# A minibinder against DNA topoisomerase IV

A tyrosine stands out on the strands that form this site, with phenylalanines and an isoleucine nearby and charged side chains around the rim. It belongs to the target, DNA topoisomerase IV from Bacteroidota, whose sequence here may cover just one domain.

Target sequence: MKKLLILPLLLLLASCYNQERNCKDFKTGKFTFTQVIDSVQKTSTFERSENLQIETFEGKTDTASVRWVNDCECVLQKLNPKNMQEKKSISMRIVTTKKNTYTFEYSYVGEAKKEKGTVTKID

Starting minibinder, 68 residues: QSIVEKIRNIIKKRPTLFFFNALAFHLIKREIKEEAIEELEEEGDEEFEELSDEELDELINKLMEELP

This is the structural model for those sequences.
């Protein structure tokens, strides 16, 4: 039938594609996320596979599912959540990539206010 | 009731004390900070109004670290 109308829409999406550099390099691997708190660095380490992320933070280890909605954006959800807070999914979007690092924005799904972070791949 | 105890009570409203994910930790901290600002500014707490934003962040971080 009239599938030709879909082609122009796909071309518009392709024009935004060039802003997503090397996001695929960060879909799997071992990573660190570091934040300075009270002048002391606090580090989280995590390993991401195609559909799972295992993170160690503050001496505790846990697992979340990872669902990529496009090359640069995924949704994280804790496995076996024990309460309503843990059931909240986190949306994460890679904004820039450079060598073995990426910057990203994140929030709970459905919230407009975004936090920002930087992650370093270590494998 | 001191500002420390008021903020501790806001933190304790959360059903879990365990945060495993650094992103969840920061998002929950943001929620706690926003609730503290809303509640304590509405009450007109003078001790709270004297805190800088950075001092509030540090206080909340310390109180969250007291949780298991």

All structures and outcomes here are computed, and none has been confirmed by experiment.

At the start, the binder's helix 2 lays Ala22, Leu23, Phe25 and Leu27 across a surface that includes target Phe33, Phe57, Ile90 and that tyrosine, Tyr106. Each variant is made from the template, meaning the best design so far, and compared with it.

## The loop before helix 2

With F18G, the binder may well bind the target more avidly, according to the prediction. Binder Phe18 only grazes target Asp62 and Glu86, and Gly18 keeps a faint contact with Glu86. The ring seems to gain little beside these acids, and glycine may let the loop settle more easily, though no new contact explains the gain. F18G is carried forward.

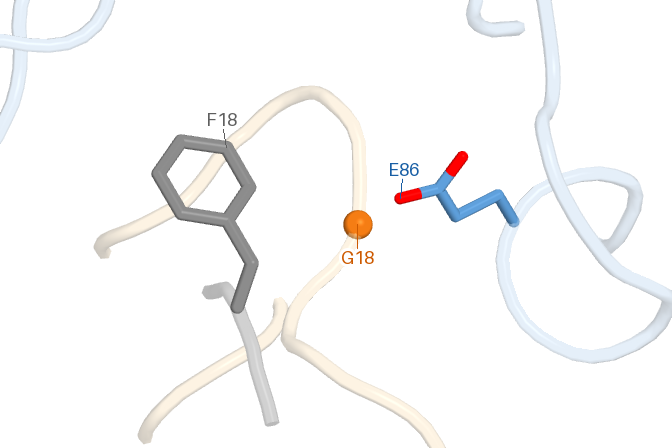
F18G beside target Glu86, with the old side chain in gray, the new residue in orange and the target's residues in blue. Only one of the repeated predictions is pictured each time, with dashes for its possible hydrogen bonds; the text follows the consensus of the predictions, so the two can differ.

The binder with F20H is expected to bind about as avidly as the template. In this loop, Phe20 just reaches target Ile90, whereas His20 rests against target Asp62, Lys78 and Glu86. A polar ring suits those charged neighbours, but its contacts may be worth no more than the water they displace. The template keeps Phe20.

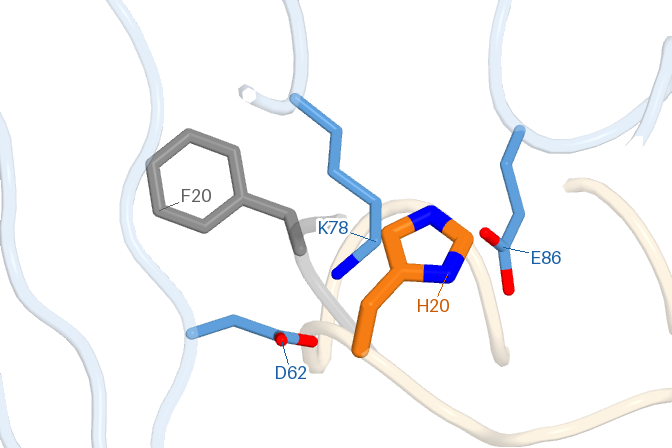
F20H with target Asp62, Lys78 and Glu86, the old binder laid onto the new pose.

The binder with G18E roughly matches the template in predicted binding. The loop residue trades its light touch on target Glu86 for a salt bridge to target Lys60, a kind of pairing that often adds little when exposed to water. Since glutamate does as well as glycine, the earlier gain may owe more to losing phenylalanine than to flexibility. Gly18 stays.

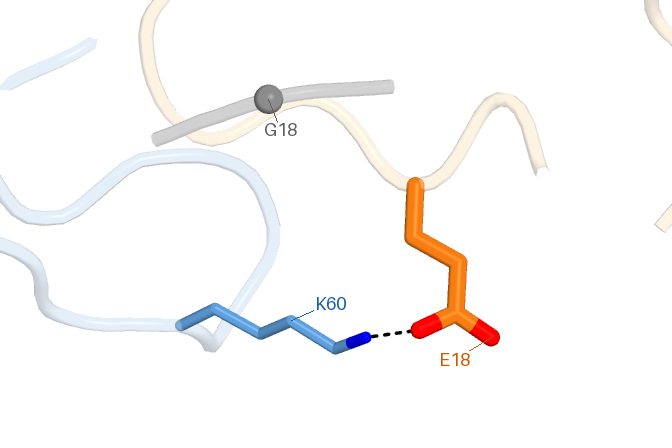
G18E with target Lys60, the old binder laid onto the new pose.

## Helix 4, helix 2 and the adjoining loop

With E58N, the computed affinity stays about where it was. Binder Glu58, on helix 4, has no lasting contact with the target, and Asn58 only brushes target loop residues Ser39 and Val40. The position appears too peripheral for its charge to matter, and the template is unchanged.

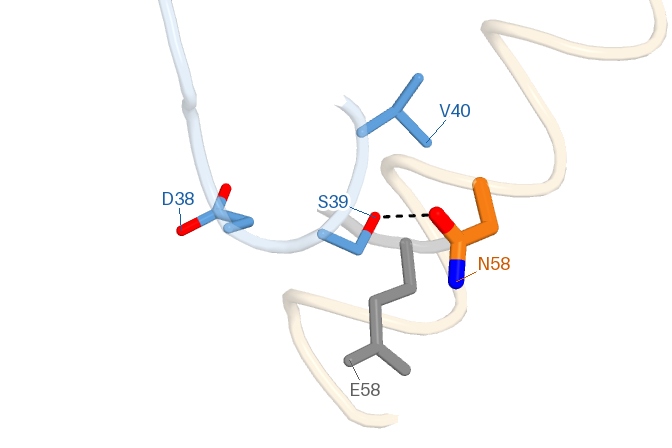
E58N near target Asp38, Ser39 and Val40.

Against the template, H26I with L27Y likely loses on predicted binding, and by a wide margin. On helix 2, His26 lies against target Phe33 and Gln35, while Leu27 fits against target Ile90, Tyr106, Ser107 and Tyr108. The variant cannot be placed reliably, so its contacts are unknown. Tyrosine may be too large for the leucine's space, or the branched isoleucine may replace a flat ring poorly. Neither change is kept.

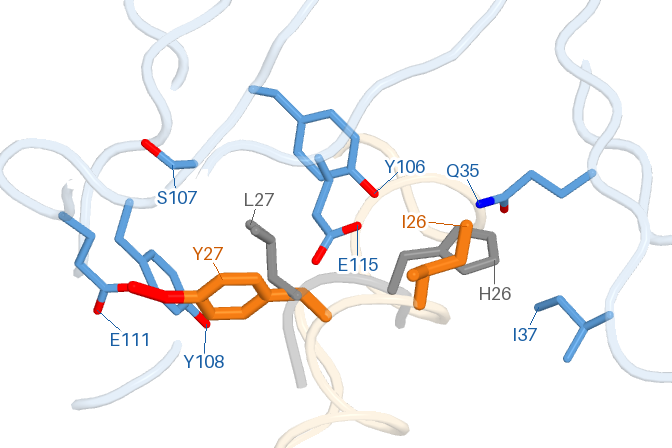
H26I and L27Y among target residues including Gln35, Ile37, Tyr106 and Tyr108.

With P15L and F19E, the modelled binder may well hold the target far less avidly. Neither loop residue has a stable target contact in the template, and the variant finds no dependable binding position, so contacts do not explain the loss. Proline's rigidity or the phenylalanine ring might help shape the approach to helix 2. Both original residues stay.

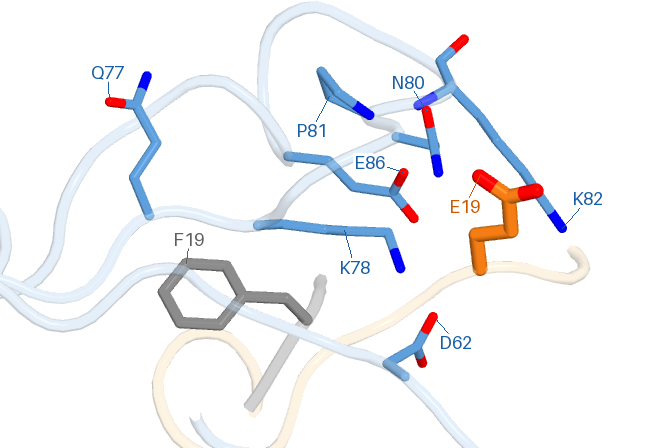
F19E laid onto the earlier design's pose, near target Asp62, Lys78 and Glu86.

The binder with H26Y and N61M should, by prediction, bind more avidly than the template. Tyr26 keeps the histidine's contacts with target Phe33 and Gln35 and extends to Ile37 and Lys42. On helix 4, Asn61 hardly reaches target Asp38, whereas Met61 lies against target Ile37 and Val40.

Elsewhere, binder Arg14 gains a hydrogen bond to target Gln85, and binder Glu54 meets target Asp38. Both new side chains plausibly cover more nonpolar surface, but their contributions cannot be separated. The pair enters the template.

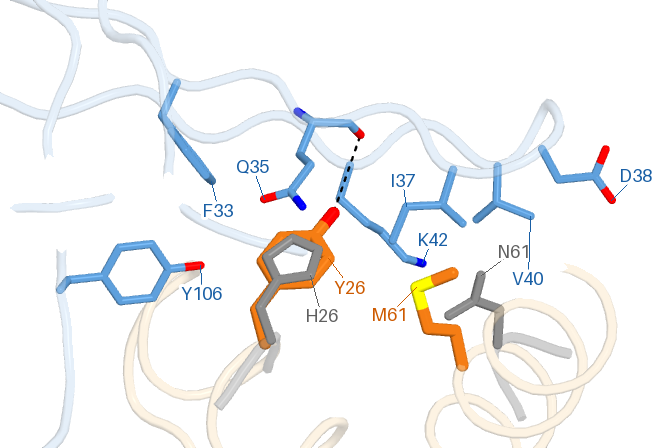
H26Y and N61M with target Phe33, Gln35, Ile37, Val40 and Lys42.

The binder with M61A is predicted to outbind this new template. Ala61 gives up the methionine's contact with target Ile37 but still meets Val40. Binder Phe25 now also reaches target Val40, while binder Tyr26 contacts target Asp38 and hydrogen-bonds to the Val40 backbone. Binder Glu54 no longer sits against the like-charged target Asp38.

A small side chain may let this target loop settle closer to helix 2, with less repulsion from helix 4. Ala61 is carried forward.

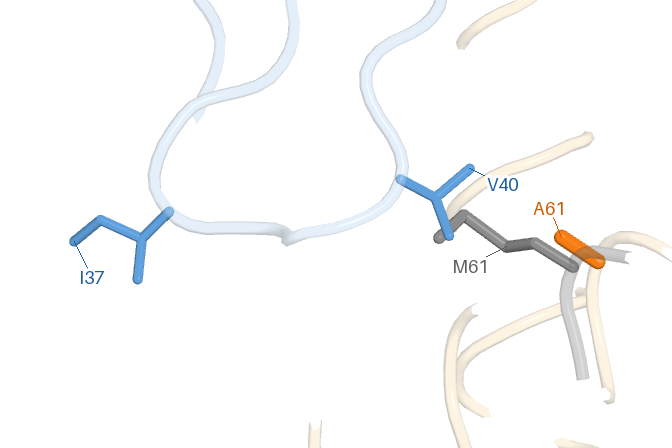
M61A beside target Ile37 and Val40.

## Helix 2 and the charged rim

With L27R and E34M, the predicted affinity falls sharply. In the template, Leu27 covers target Ile90, Tyr106, Ser107, Tyr108 and Glu115, and Glu34 forms a salt bridge with target Lys113. No trustworthy arrangement emerges for the variant. Arginine would bring charge onto a largely nonpolar patch, and methionine cannot form the salt bridge, so either could contribute. The template stands.

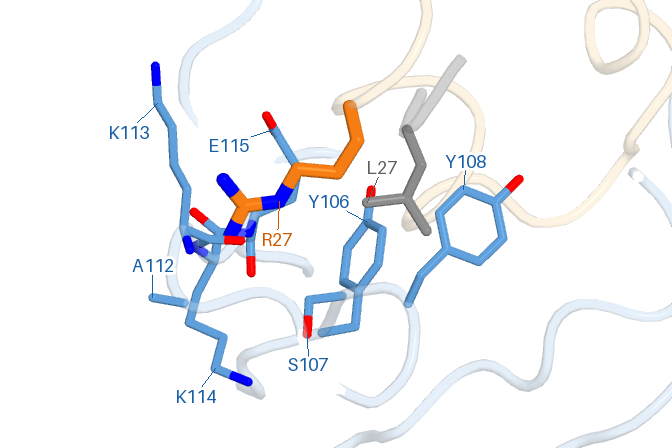
L27R laid onto the earlier design's pose, with target Tyr106, Tyr108, Lys113 and Glu115.

Against the template, A24E with R30E likely loses heavily on computed binding. Ala24 skims target Ile90 and Tyr108, while Glu24 hydrogen-bonds to the backbone of target Glu86 and sits near its negative charge. Arg30 has a salt bridge to target Glu115 and a hydrogen bond to the target Lys113 backbone, but Glu30 retains only slight contact with Lys113.

The binder also sits differently on the target. Adding acids near target glutamates is a plausible cause, though neither change is tested alone. Both are dropped.

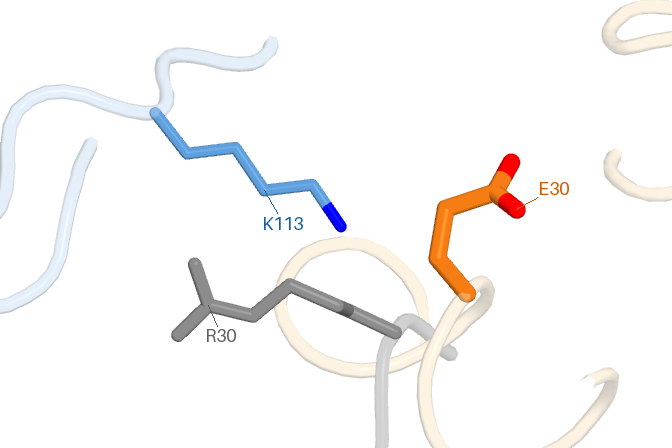
R30E with target Lys113, the old binder laid onto the new pose.

## The C-terminal end

With E65I and P68Q, the binder may well bind more avidly, the prediction suggests. Glu65 on helix 4 forms a salt bridge with target Lys42 but also lies close to target Glu58. Ile65 rests against both, presumably using their carbon chains while avoiding the repulsion.

The terminal Pro68 has no regular partner, and Gln68 only grazes target Lys60. Binder Phe25 loses its contact with target Val40. The contacts point toward position 65 without isolating it, and both changes join the template.

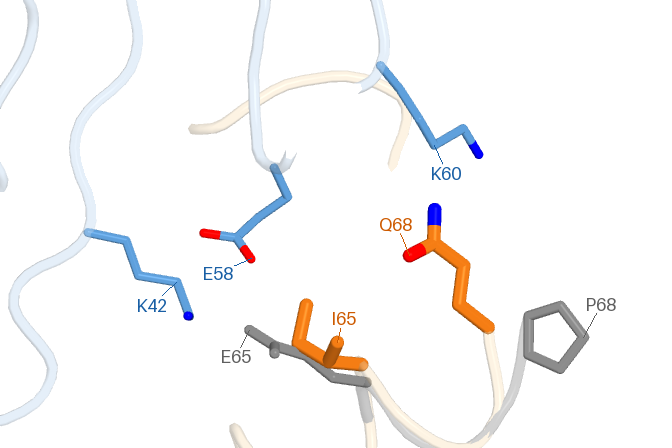
E65I and P68Q with target Lys42, Glu58 and Lys60.

## The start of helix 2 and the target's strands

The binder with N21R is expected to bind far less avidly than the template. Asn21, the loop residue just before helix 2, lies against target Glu55. Arg21 does too, but forms no salt bridge with it. Meanwhile, binder Thr16, Phe20 and Leu27 lose contact with target Asn83, Ile90 and Glu115, respectively.

Asparagine often caps the start of a helix, and a long arginine may upset that geometry or crowd the junction. Asn21 is retained.

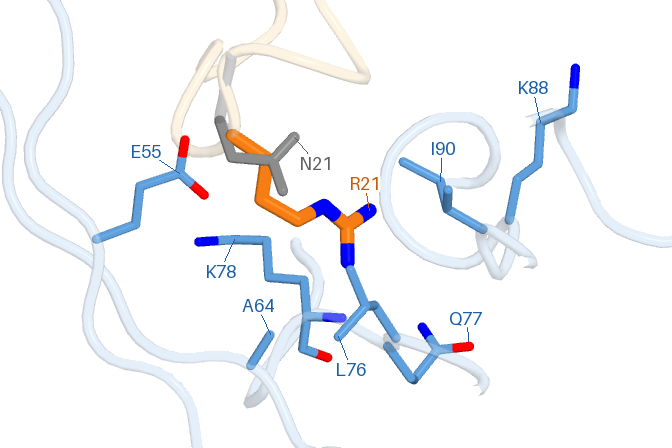
N21R among target residues including Glu55, Leu76, Lys78 and Ile90.

The binder with L23Y and R30I underperforms the template in predicted binding. Tyr23 keeps the leucine's contacts with target Phe33, Ile90, Phe104 and Tyr106 and adds Leu76. Ile30 still touches target Glu115, but lacks the arginine's salt bridge to it and hydrogen bond to the Lys113 backbone.

Binder Glu34 also loses its bridge to target Lys113, and binder Leu27 leaves target Glu115, although binder Phe20 gains target Asp62. The cost could come from the weakened polar network or from burying a hydroxyl in a nonpolar pocket. Neither change is adopted.

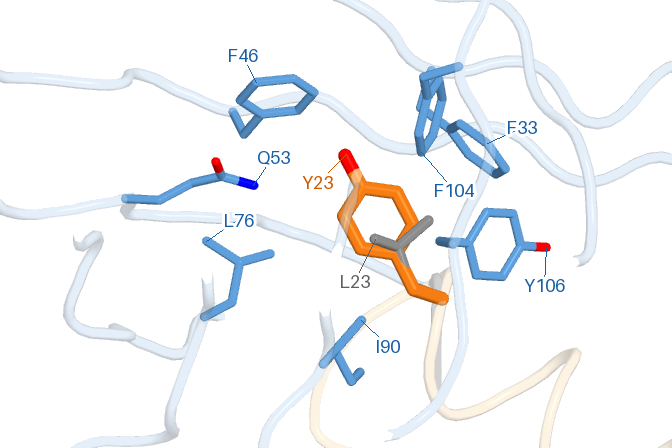
L23Y with target Phe33, Leu76, Ile90, Phe104 and Tyr106.

With L23Y and F25I, the modelled affinity drops steeply. Template Leu23 occupies the pocket just described, and Phe25 rests on target Lys42 and Phe57. The variant's position on the target is too uncertain to assign contacts. Tyr23 can be accommodated when paired with Ile30, so losing the ring at 25 may add to the damage, but neither change is seen alone. The template keeps Leu23 and Phe25.

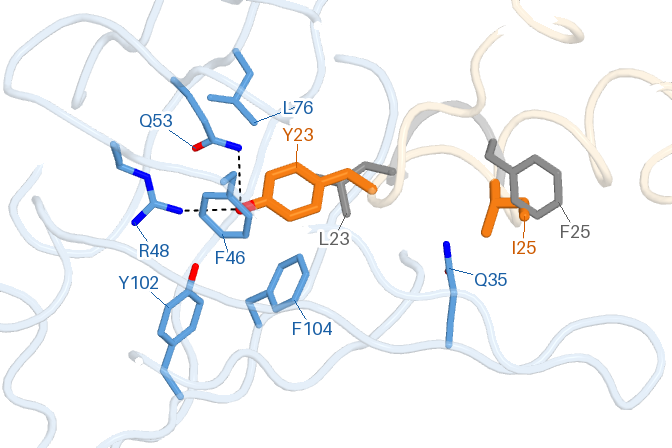
L23Y and F25I with target residues including Gln35, Phe46, Leu76 and Phe104.

## Around the target's Asp38 loop and aromatic surface

Against the template, E58D likely ties on predicted binding. Binder Glu58 brushes target Val40, and the shorter Asp58 lightly touches both Ser39 and Val40. As with asparagine earlier, this helix 4 position seems to lie too far out to make much difference. The binder keeps Glu58.

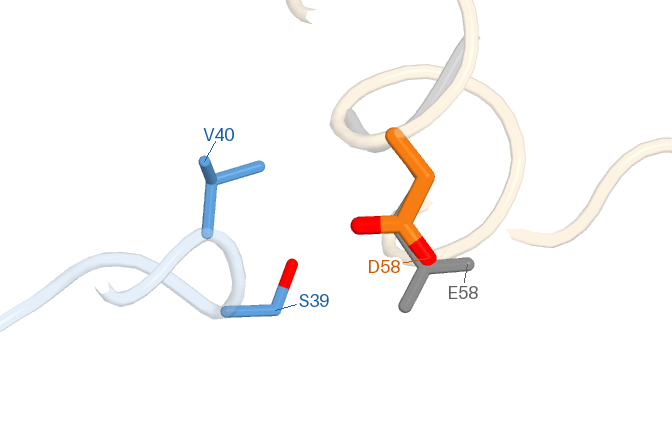
E58D beside target Ser39 and Val40.

With F20Y and Y26R, the binder may well bind much less avidly, as modelled. Tyr20 keeps the phenylalanine's contact with target Lys78 but trades Ile90 for Asp62. Arg26 still meets target Phe33 and Gln35, and gains a hydrogen bond to Tyr106 and a salt bridge to Glu115. It abandons the tyrosine's contacts with target Asp38 and Lys42 and its hydrogen bonds to the Val40 and Lys42 backbone.

Binder Lys29 loses its salt bridge to target Asp38 and its contact with Val40. Binder Phe25 shifts from target Lys42 to Ile37, and binder Glu58 gains a hydrogen bond to target Ser39. The new polar contacts apparently do not repay those lost along this target loop, though Tyr20 may share the blame. The variant is set aside.

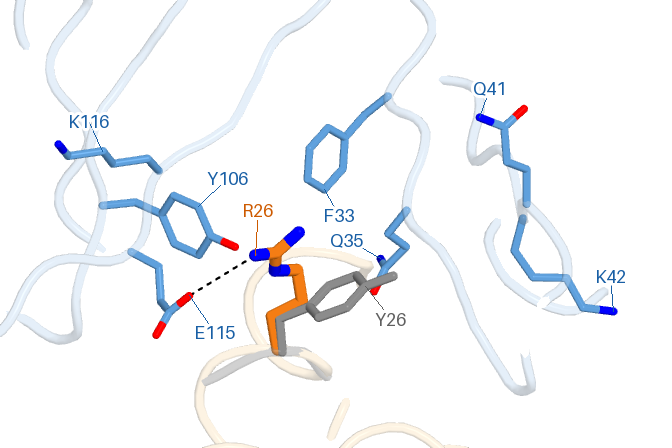
Y26R with target Phe33, Gln35, Lys42, Tyr106 and Glu115.

The binder with L23D and D57I should, by computation, bind far less avidly than the template. Leu23 sits among target Phe33, Ile90, Phe104 and Tyr106, while Asp57 on helix 4 lies near the like-charged target Asp38. The variant yields no reliable complex. Burying a carboxylate in that nonpolar pocket is the likelier problem, and any benefit from removing the repulsion at 57 cannot be seen. The template is unchanged.

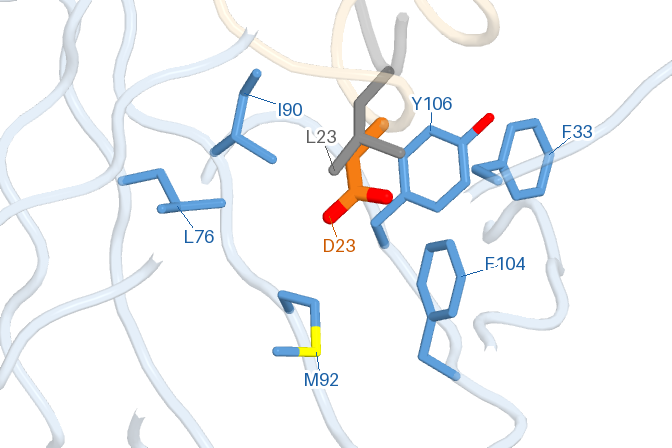
L23D with target Phe33, Leu76, Ile90, Met92, Phe104 and Tyr106.

## The whole interface

The best design carries F18G, H26Y, N61A, E65I and P68Q relative to the start. It is predicted to bind far better than the starting design, and its interface is modelled with confidence.

Final sequence: QSIVEKIRNIIKKRPTLGFFNALAFYLIKREIKEEAIEELEEEGDEEFEELSDEELDELIAKLMIELQ

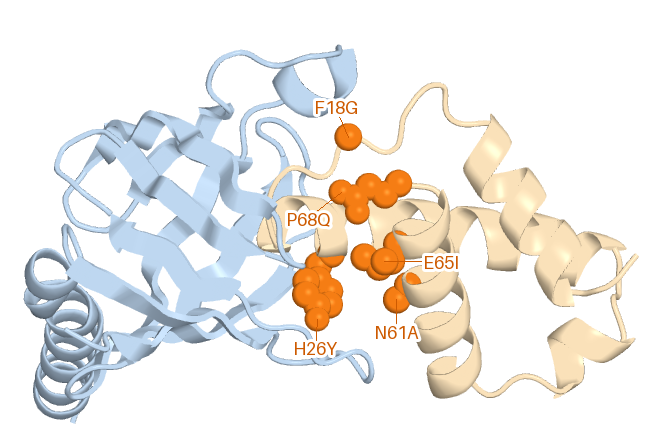
The final complex, with the target in pale blue, the binder in pale orange and the side chains that differ from the start as orange spheres.

The predictions favor a nonpolar face on helix 2: Ala22 and Phe25 against target Phe57, Leu23 in the aromatic pocket, and Leu27 beside target Tyr106 and Tyr108. At binder position 26, they favor a tyrosine that both covers target Phe33 and hydrogen-bonds to the backbone of target Val40 and Lys42. Around this core, the best design pairs binder Lys29, Arg30, Glu31 and Glu34 with target Asp38, Glu115, Lys88 and Lys113, respectively.

In the binder's loop, the predictions favor asparagine over arginine at 21, and glycine or glutamate over phenylalanine at 18. On helix 4, they prefer a small alanine at 61 and probably a nonpolar residue at 65, while 58 accepts each polar side chain tried.

They argue against charge or extra bulk at 23 and 27, and against giving up Arg30, the rings at 25 and 26, or Pro15 and Phe19 together. These warnings come from paired changes, so the share of each position remains an inference.